# Nanobody mutants against a fungal xylanase D

The target is a protein from the Leotiomyceta fungi annotated as endo-1,4-beta-xylanase D, possibly a single domain of it.

Target sequence: MQYSTLAFALFPVAVFGSAQINFYSDNNCQNYIGTSYASLSGVAVGGPAGSKSMLFVNADSCSDTCGPNLYFCKNQACSAYDLASRFGQCKSFTNGVWAAEDCGCL

Starting nanobody (VHH): EVQLVESGGGLVQPGGSLRLSCAASDYTFSDLRFGWYRQAPGKGREFVAAINPDGQTYYADSVKGRFTISRDNSKNTVYLQMNSLRAEDTAVYYCAARRVLYDGTIYWGQGTQVTVSS

In silico complex, binder last:
């Protein structure tokens, strides 16, 4: 059971201009332990100590010609990452979990 | 340094189709956002289509439903499939690229001519 639908139903309203990321203490996004918000700056955010997995709940808007990029960062600088392909996609990394968002419009 | 080379332009009748290709020389291709822009004689450069690294696409209203942008990361190539071409689609088409999380340079190709005429 990858999602707890009750946990998602109780999510707070997202902060203006911020993507919501939920963090979990297991590798499969089952044991929720915290939430962070990423801005369109591309600066990575982490979760509470013990975070092992994460998923994006939502994202900021960019423009009609450019949507957000959503990053599962492999390090705090986000110099290595995987891209998220959908909301609710669970990701884990051995060396910590961080997330970022930017537009990078052309 | 990203280098972009467009191909596939040519002369086509109204209602016809062309497929443009944009080959990229950078082996970090999967990190790039790509776009197609065009410039008709006497006009400024205008947005046509864009594709994110995750595959999400965006189109100018004037081309929606007729043009399709796609990417093949295994071939380091971005495509623009142009259907139902009209005289007003006549332009030089440019491929553009920008690195995700790197907000410096936009890389441009040299352009390929598309001419739609009877």
């Amino acid at each position: 059971m990858q999602y707890s639908t009750l946990a998602f139903a109780l999510f707070p309203v997202a902060v203006f201009g911020s993507a919501q990321i939920n963090f979990y203490s297991d590798n499969n996004c089952q044991n929720y332990i915290g939430t962070s918000y990423a801005s369109l700056s591309g600066v990575a955010v982490g979760g509470p100590a013990g975070s092992k997995s994460m998923l994006f709940v939502n994202a900021d808007s960019c423009s009609d010609t450019c949507g957000p990029n959503l990053y599962f960062c492999k390090n705090q600088a986000c110099s290595a990452y995987d891209l998220a392909s959908r909301f609710g996609q669970c990701k884990s990394f051995t060396n910590g979990v961080w997330a970022a968002e930017d537009c990078g419009c052309l | 340094e990203v280098q972009l080379v467009e191909s596939g332009g040519g002369l086509v009748q109204p209602g016809g189709s062309l497929r443009l290709s944009c080959a990229a020389s950078d082996y970090t291709f999967s990190d790039l956002r790509f776009g197609w822009y065009r410039q008709a004689p006497g006009k400024g450069r205008e947005f046509v289509a864009a594709i994110n690294p995750d595959g999400q696409t965006y189109y100018a209203d004037s081309v929606k439903g007729r043009f399709t942008i796609s990417r093949d990361n295994s071939k380091n190539t971005v495509y623009l499939q142009m259907n139902s071409l009209r005289a007003e689609d006549t332009a030089v088409y440019y491929c553009a690229a920008r690195r995700v999380l790197y907000d410096g340079t936009i890389y441009w190709g040299q352009g390929t001519q598309v001419t739609v005429s009877s």

The site combines strands, including target Y71, L83 and D102, with loops around target G42, C66 and the C-terminal L106. Numbering is sequential along each chain, not an antibody scheme, and residues belong to the binder unless labelled as the target's. All structures and outcomes here are computed, and none comes from an experiment. Each mutant is made from, and compared with, the incumbent, the best design so far.

## CDR2 and its neighbours

The first mutant is D54E/D103R, in CDR2 and CDR3. The starting design has no reliable pose, so neither aspartate has known contacts. The pair ranks better and becomes the incumbent. E54 rests against target L83, while R103 finds no stable partner. Glutamate's longer reach or the reversed charge at 103 could be responsible.

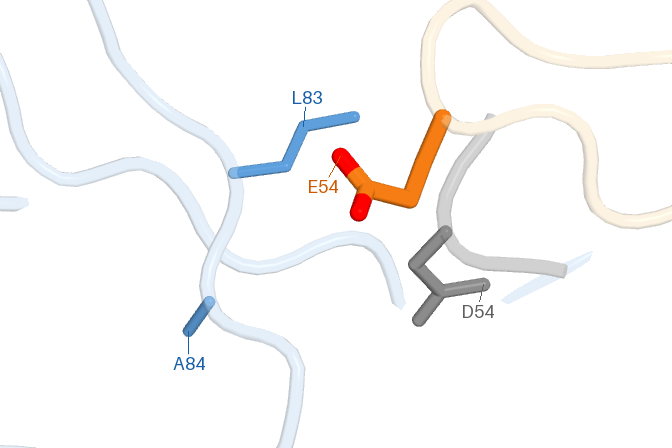
D54E near target L83 and A84, with the old side chain gray, the new one orange and target residues blue. These views use one predicted model apiece and draw its polar contacts as dashes; the description keeps to bonds found in a majority of the models.

Y58E replaces a CDR2 tyrosine that lies against target C66. It ranks far worse, and the model no longer places the binder with confidence. An aromatic ring probably suits this nonpolar contact better than a carboxylate, which is costly to remove from water.

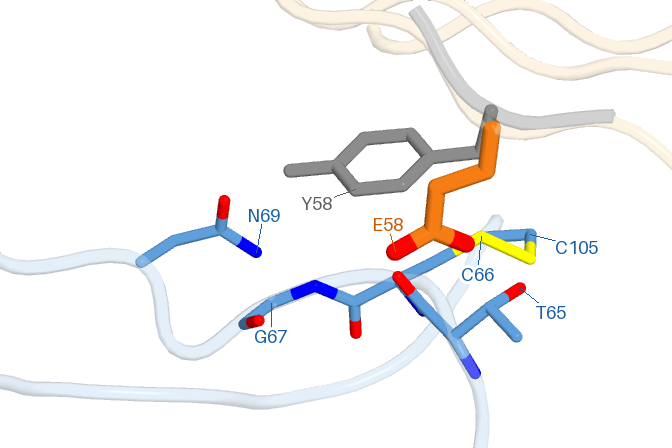
Y58E, placed on the incumbent's pose, beside target C66, G67 and N69.

F34L/Y58D changes the same tyrosine along with F34 in CDR1, which grazes target C105 and L106. The mutant comes out far behind in the prediction, without a defined pose. An acid at 58 may again be the cause, although F34L could contribute.

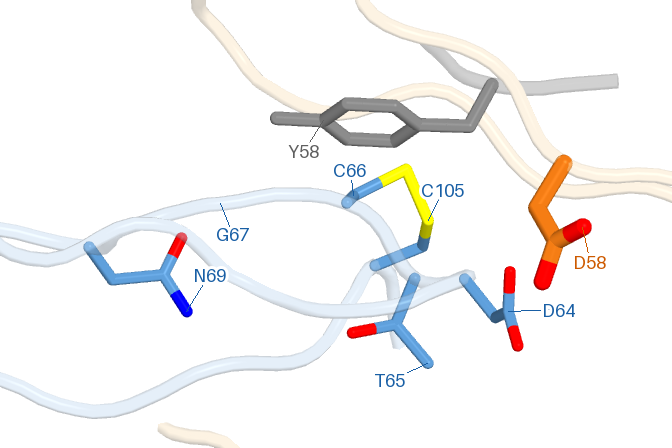
Y58D beside target C66, G67 and N69.

## CDR3 and the flanking loops

L101K/I106V alters CDR3. L101 nestles among target G42, Y71, C78, A100 and D102, its backbone hydrogen-bonded to the last of these, while I106 only brushes target L106. The pair is expected to hurt greatly and gives no reliable pose. Placing a charge in a largely hydrophobic pocket is the likelier problem.

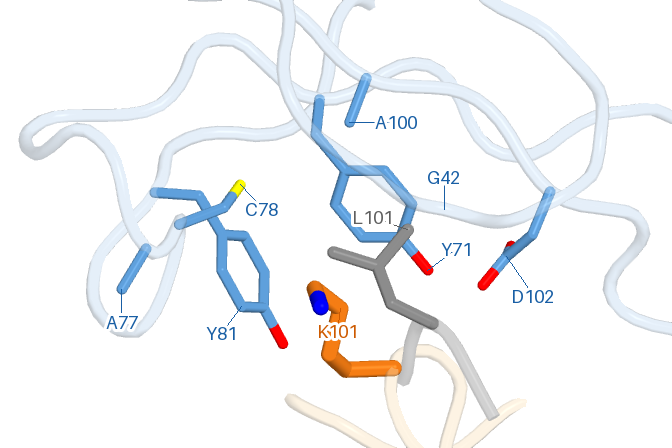
L101K among target G42, Y71, C78 and D102.

E54D/R99K shortens the residue touching target L83 and replaces a CDR3 arginine with no persistent contact. Although both mutations preserve charge, the mutant ranks far worse and its placement is uncertain. Aspartate may be too short to reach the leucine, but R99K is not tested separately.

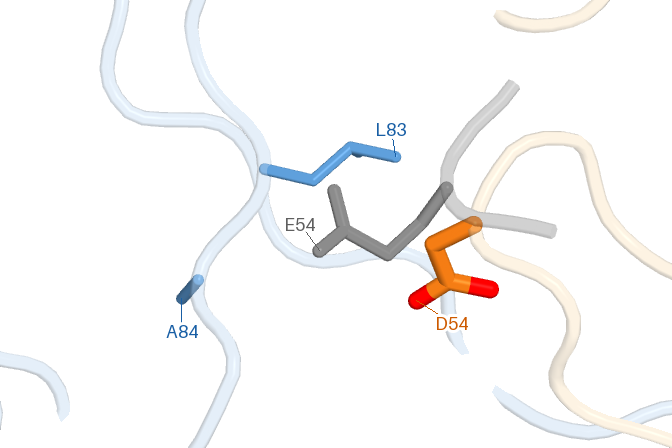
E54D near target L83 and A84.

R33W/E54W also changes the contact with target L83. R33, in CDR1, forms a salt bridge with target D102, hydrogen-bonds to the backbone of target G104 and L106, and lies against the latter. The mutant is predicted to weaken binding sharply, and no clear pose emerges. Either tryptophan may be too bulky for its position.

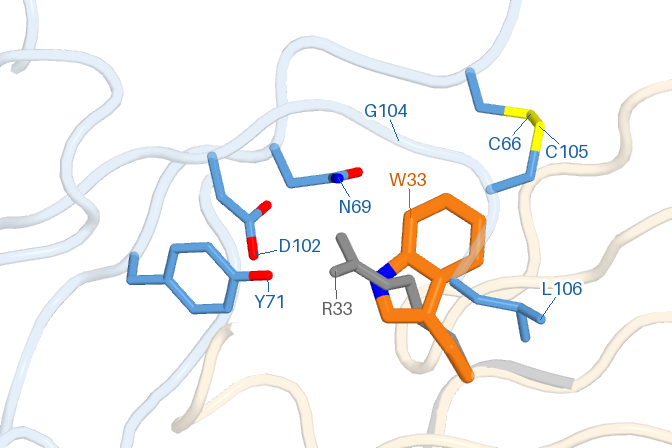
R33W, placed on the incumbent's pose, near target D102, G104 and L106.

D31T/Q56I replaces a CDR1 aspartate without a lasting contact and a CDR2 glutamine that skims target N69. It comes out ahead in the prediction and is carried forward. T31 makes no stable contact either, and I56 lightly touches target L83. Elsewhere, R33 gains a hydrogen bond to the backbone of target C105, and Y58 gains contact with target G67. The benefit may therefore be indirect, and belongs to the pair.

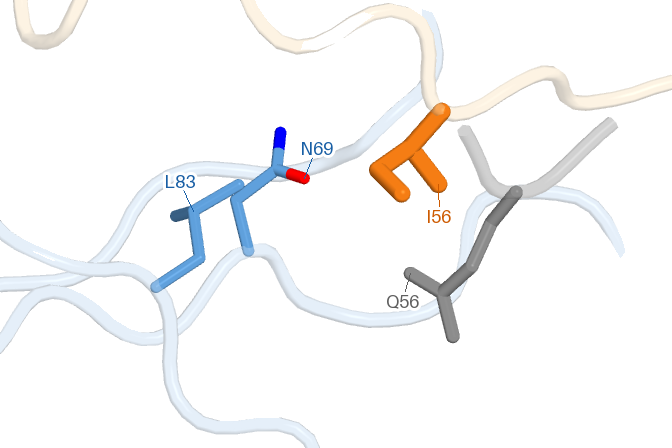
Q56I near target N69 and L83.

Y59W/L101Y enlarges both Y59, a CDR2 residue in faint contact with target T65, and the pocket leucine, which now also touches target E101. The result ranks far worse, with no dependable pose. Tyrosine may overfill the pocket, though the tryptophan could also interfere.

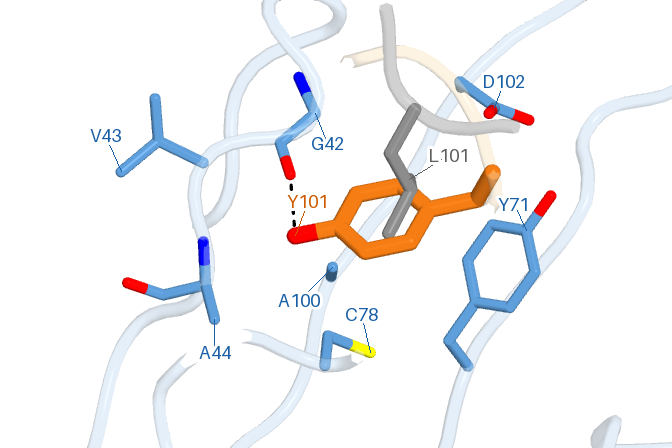
L101Y among target G42, Y71, C78 and A100.

At the same positions, Y59A/L101E trims the side chain by target T65 and makes the pocket residue acidic. This is expected to hurt severely, and the binding mode is unresolved. A glutamate would plausibly be ill suited to nonpolar walls close to target D102, but the loss of Y59 may matter too.

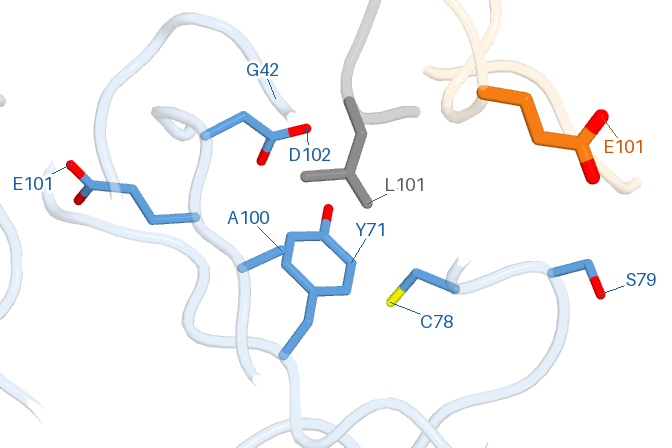
L101E, placed on the incumbent's pose, near target Y71, C78 and D102.

Y102E changes a CDR3 tyrosine that makes no consistent contact with the target. It falls far behind in the prediction and loses the defined pose. The contacts do not explain this, though altered loop shape or added negative charge might.

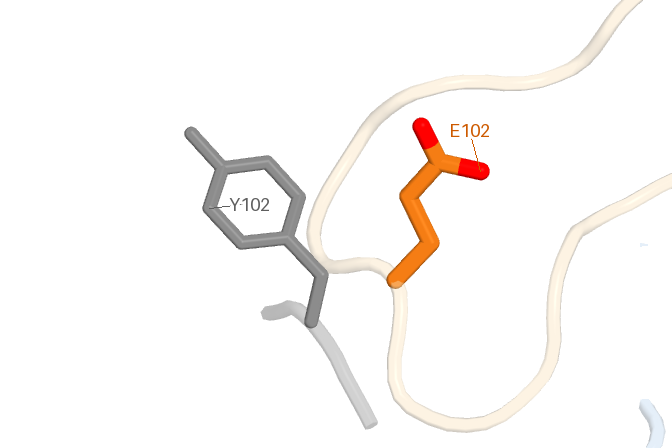
Y102E, with no target residue near enough to draw.

## Around the target's central loop and C-terminus

Y58F/R98Y removes the hydroxyl from Y58, which now lies on target C66, G67 and G104 and hydrogen-bonds to target N69. It also replaces R98, a CDR3 residue resting on target L106. The mutant ranks far worse and cannot be placed reliably. Phenylalanine keeps the ring, so the missing hydroxyl or the lost arginine is a plausible cause.

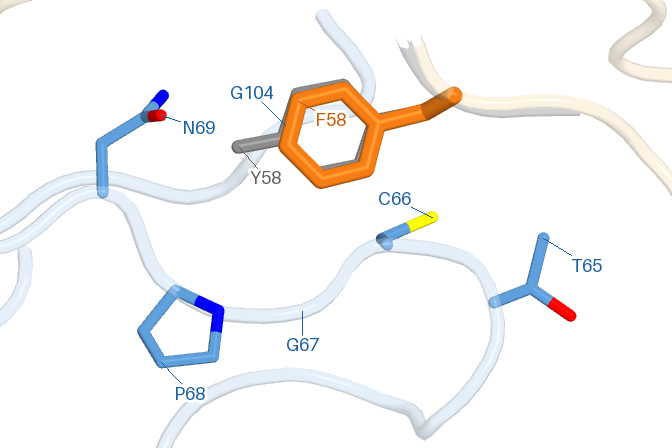
Y58F, placed on the incumbent's pose, beside target C66, G67, N69 and G104.

A50V/L101M enlarges a CDR2 alanine that just reaches target G104 and C105, and exchanges the pocket leucine for a flexible methionine. The pair is expected to hurt substantially, although a pose survives. V50 presses on target C105. M101 keeps the backbone hydrogen bond and reaches target Y81, but no longer packs against target A100, E101 or D102.

R33 trades its hydrogen bonds to the backbone of target C103 and C105 for one to target Y71, from which V100 withdraws. New contacts of F47 with target C66 and Y102 with target D102 apparently do not compensate. Either mutation may have shifted the fit.

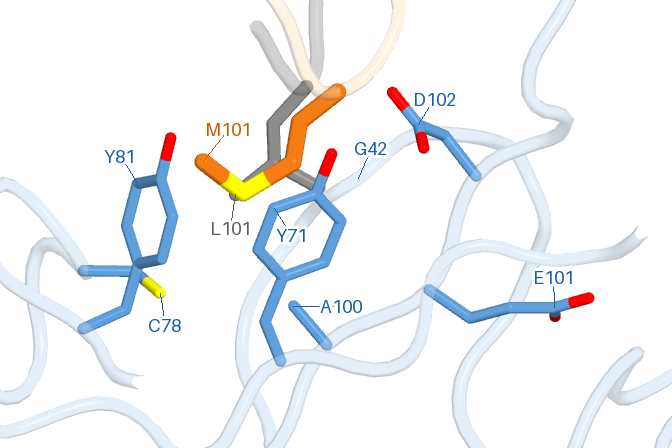
L101M among target G42, Y71, C78 and Y81.

Y58G/R98K strips away the side chain spanning target C66, G67, N69 and G104, and substitutes lysine for the arginine on target L106. It ranks far worse, leaving the pose undetermined. Glycine offers no ring and may loosen CDR2, while lysine keeps only part of arginine's hydrogen-bonding capacity.

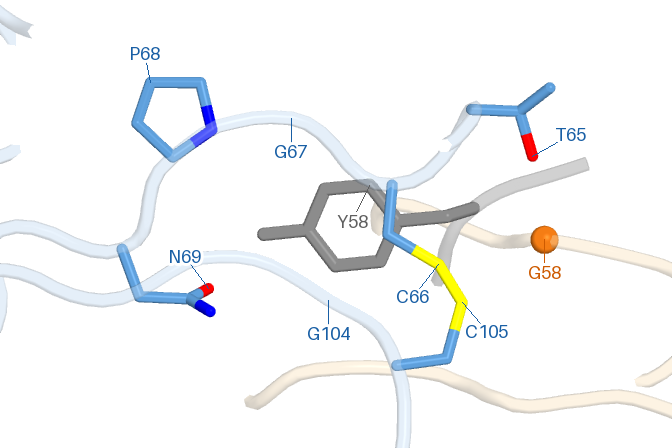
Y58G beside target C66, G67, N69 and G104.

R33N/L101R changes the pocket leucine together with R33, which pairs with target D102, touches target L106 and hydrogen-bonds to the backbone of target C103 and C105. The prediction puts this mutant far behind, with no settled pose. A large, charged residue in the pocket could suffice to explain it, so little can be concluded about asparagine.

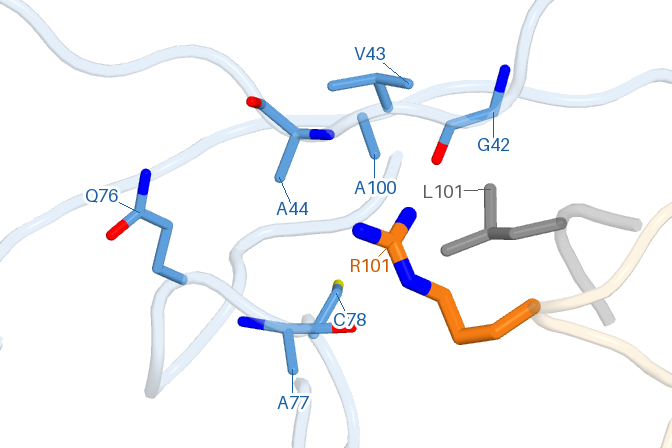
L101R, placed on the incumbent's pose, near target G42, C78 and A100.

R103M replaces an arginine that by now lies along target L40 and S41 and hydrogen-bonds to the backbone of the former. Alone, it is predicted to weaken binding greatly, and confidence in the pose is lost. Methionine is also long, which suggests that the charge or hydrogen bonding of arginine is what counts.

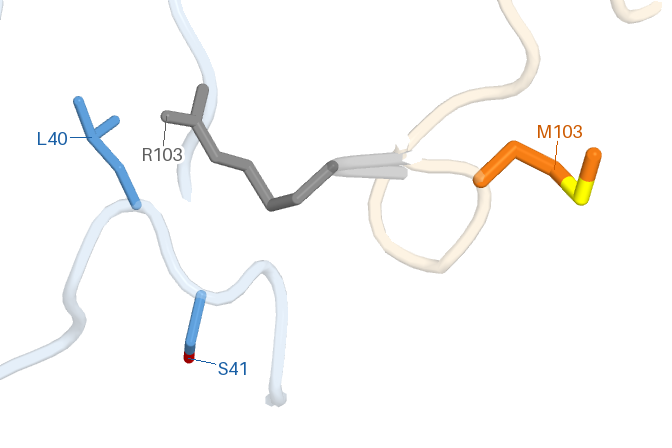
R103M, placed on the incumbent's pose, beside target L40 and S41.

Y58I/L101V puts beta-branched residues in place of the tyrosine on the target C66 loop and the leucine beside target Y71. It ranks far worse and yields no credible pose. Hydrophobicity alone seems insufficient: isoleucine lacks the ring and hydroxyl, and valine may underfill the pocket.

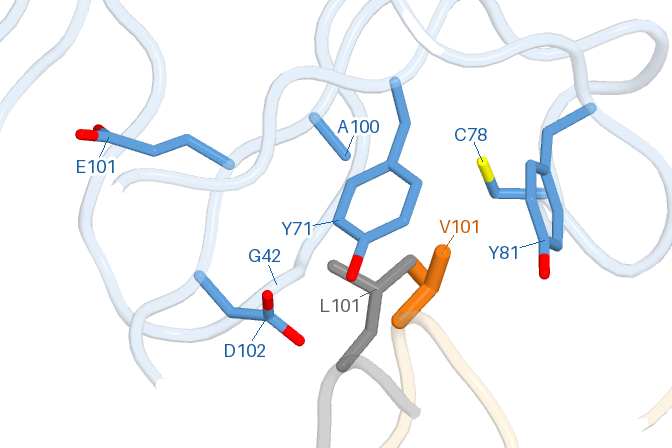
L101V among target G42, Y71, C78 and A100.

R33I removes the arginine that engages target D102, L106 and the backbone of target C103 and C105. It ranks better and becomes the incumbent. I33 packs against target L106, while R98 takes over the salt bridge and the backbone hydrogen bonds. The hydrogen bonds from N52 to target N69 and from R103 to target L40 disappear, as does the contact of L101 with target E101. A compact hydrophobic residue probably suits the terminal leucine while leaving room for R98.

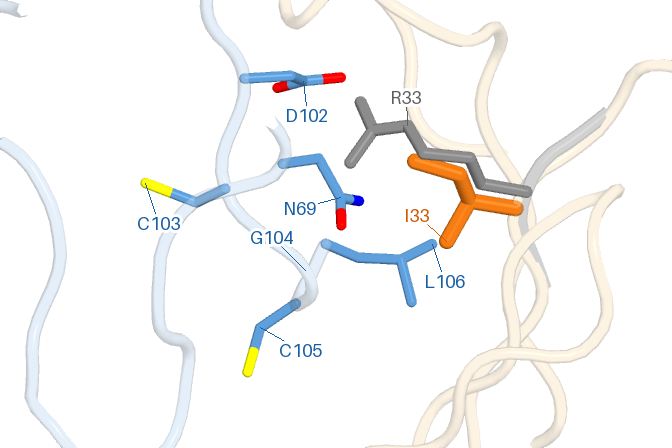
R33I near target D102, C103, C105 and L106.

## The assembled interface

The best design carries D31T/R33I/D54E/Q56I/D103R. It ranks far better than the start and has a confidently predicted interface.

Final sequence: EVQLVESGGGLVQPGGSLRLSCAASDYTFSTLIFGWYRQAPGKGREFVAAINPEGITYYADSVKGRFTISRDNSKNTVYLQMNSLRAEDTAVYYCAARRVLYRGTIYWGQGTQVTVSS

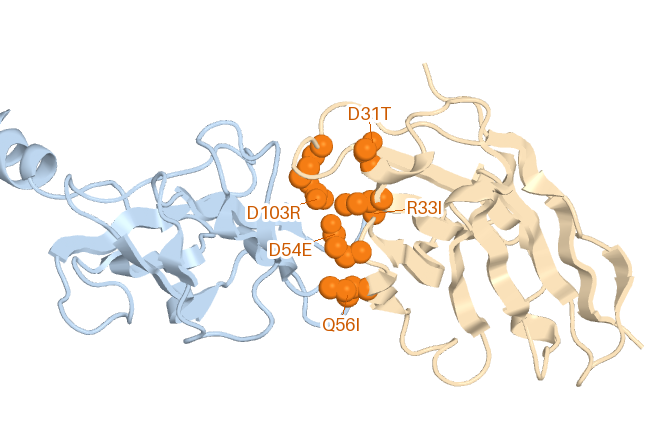
The final complex, with the target pale blue, the binder pale orange and side chains that differ from the start as orange spheres.

The predictions favor leucine at 101, filling the pocket around target G42, Y71, C78 and A100 and pairing its backbone with target D102, while V100 also covers target Y71. They favor tyrosine at 58, with its ring on target C66, G67 and G104 and a hydrogen bond to target N69. Nearby, framework F47 rests on target T65 and C105, and glutamate at 54 reaches target L83 and hydrogen-bonds to target Y81.

At the target's C-terminus, the preferred arrangement combines arginines with hydrophobic packing. R98 and R103 both form salt bridges with target D102, and between them hydrogen-bond to the backbone of target C103, C105 and L106. I33, framework Y37, I106 and R98 surround the target L106 side chain.

The clearest things to avoid, each tested alone, are glutamate at 58 or 102 and methionine at 103. Charged, aromatic, smaller or more flexible replacements for L101 also appear disfavored, though each was tested alongside another mutation.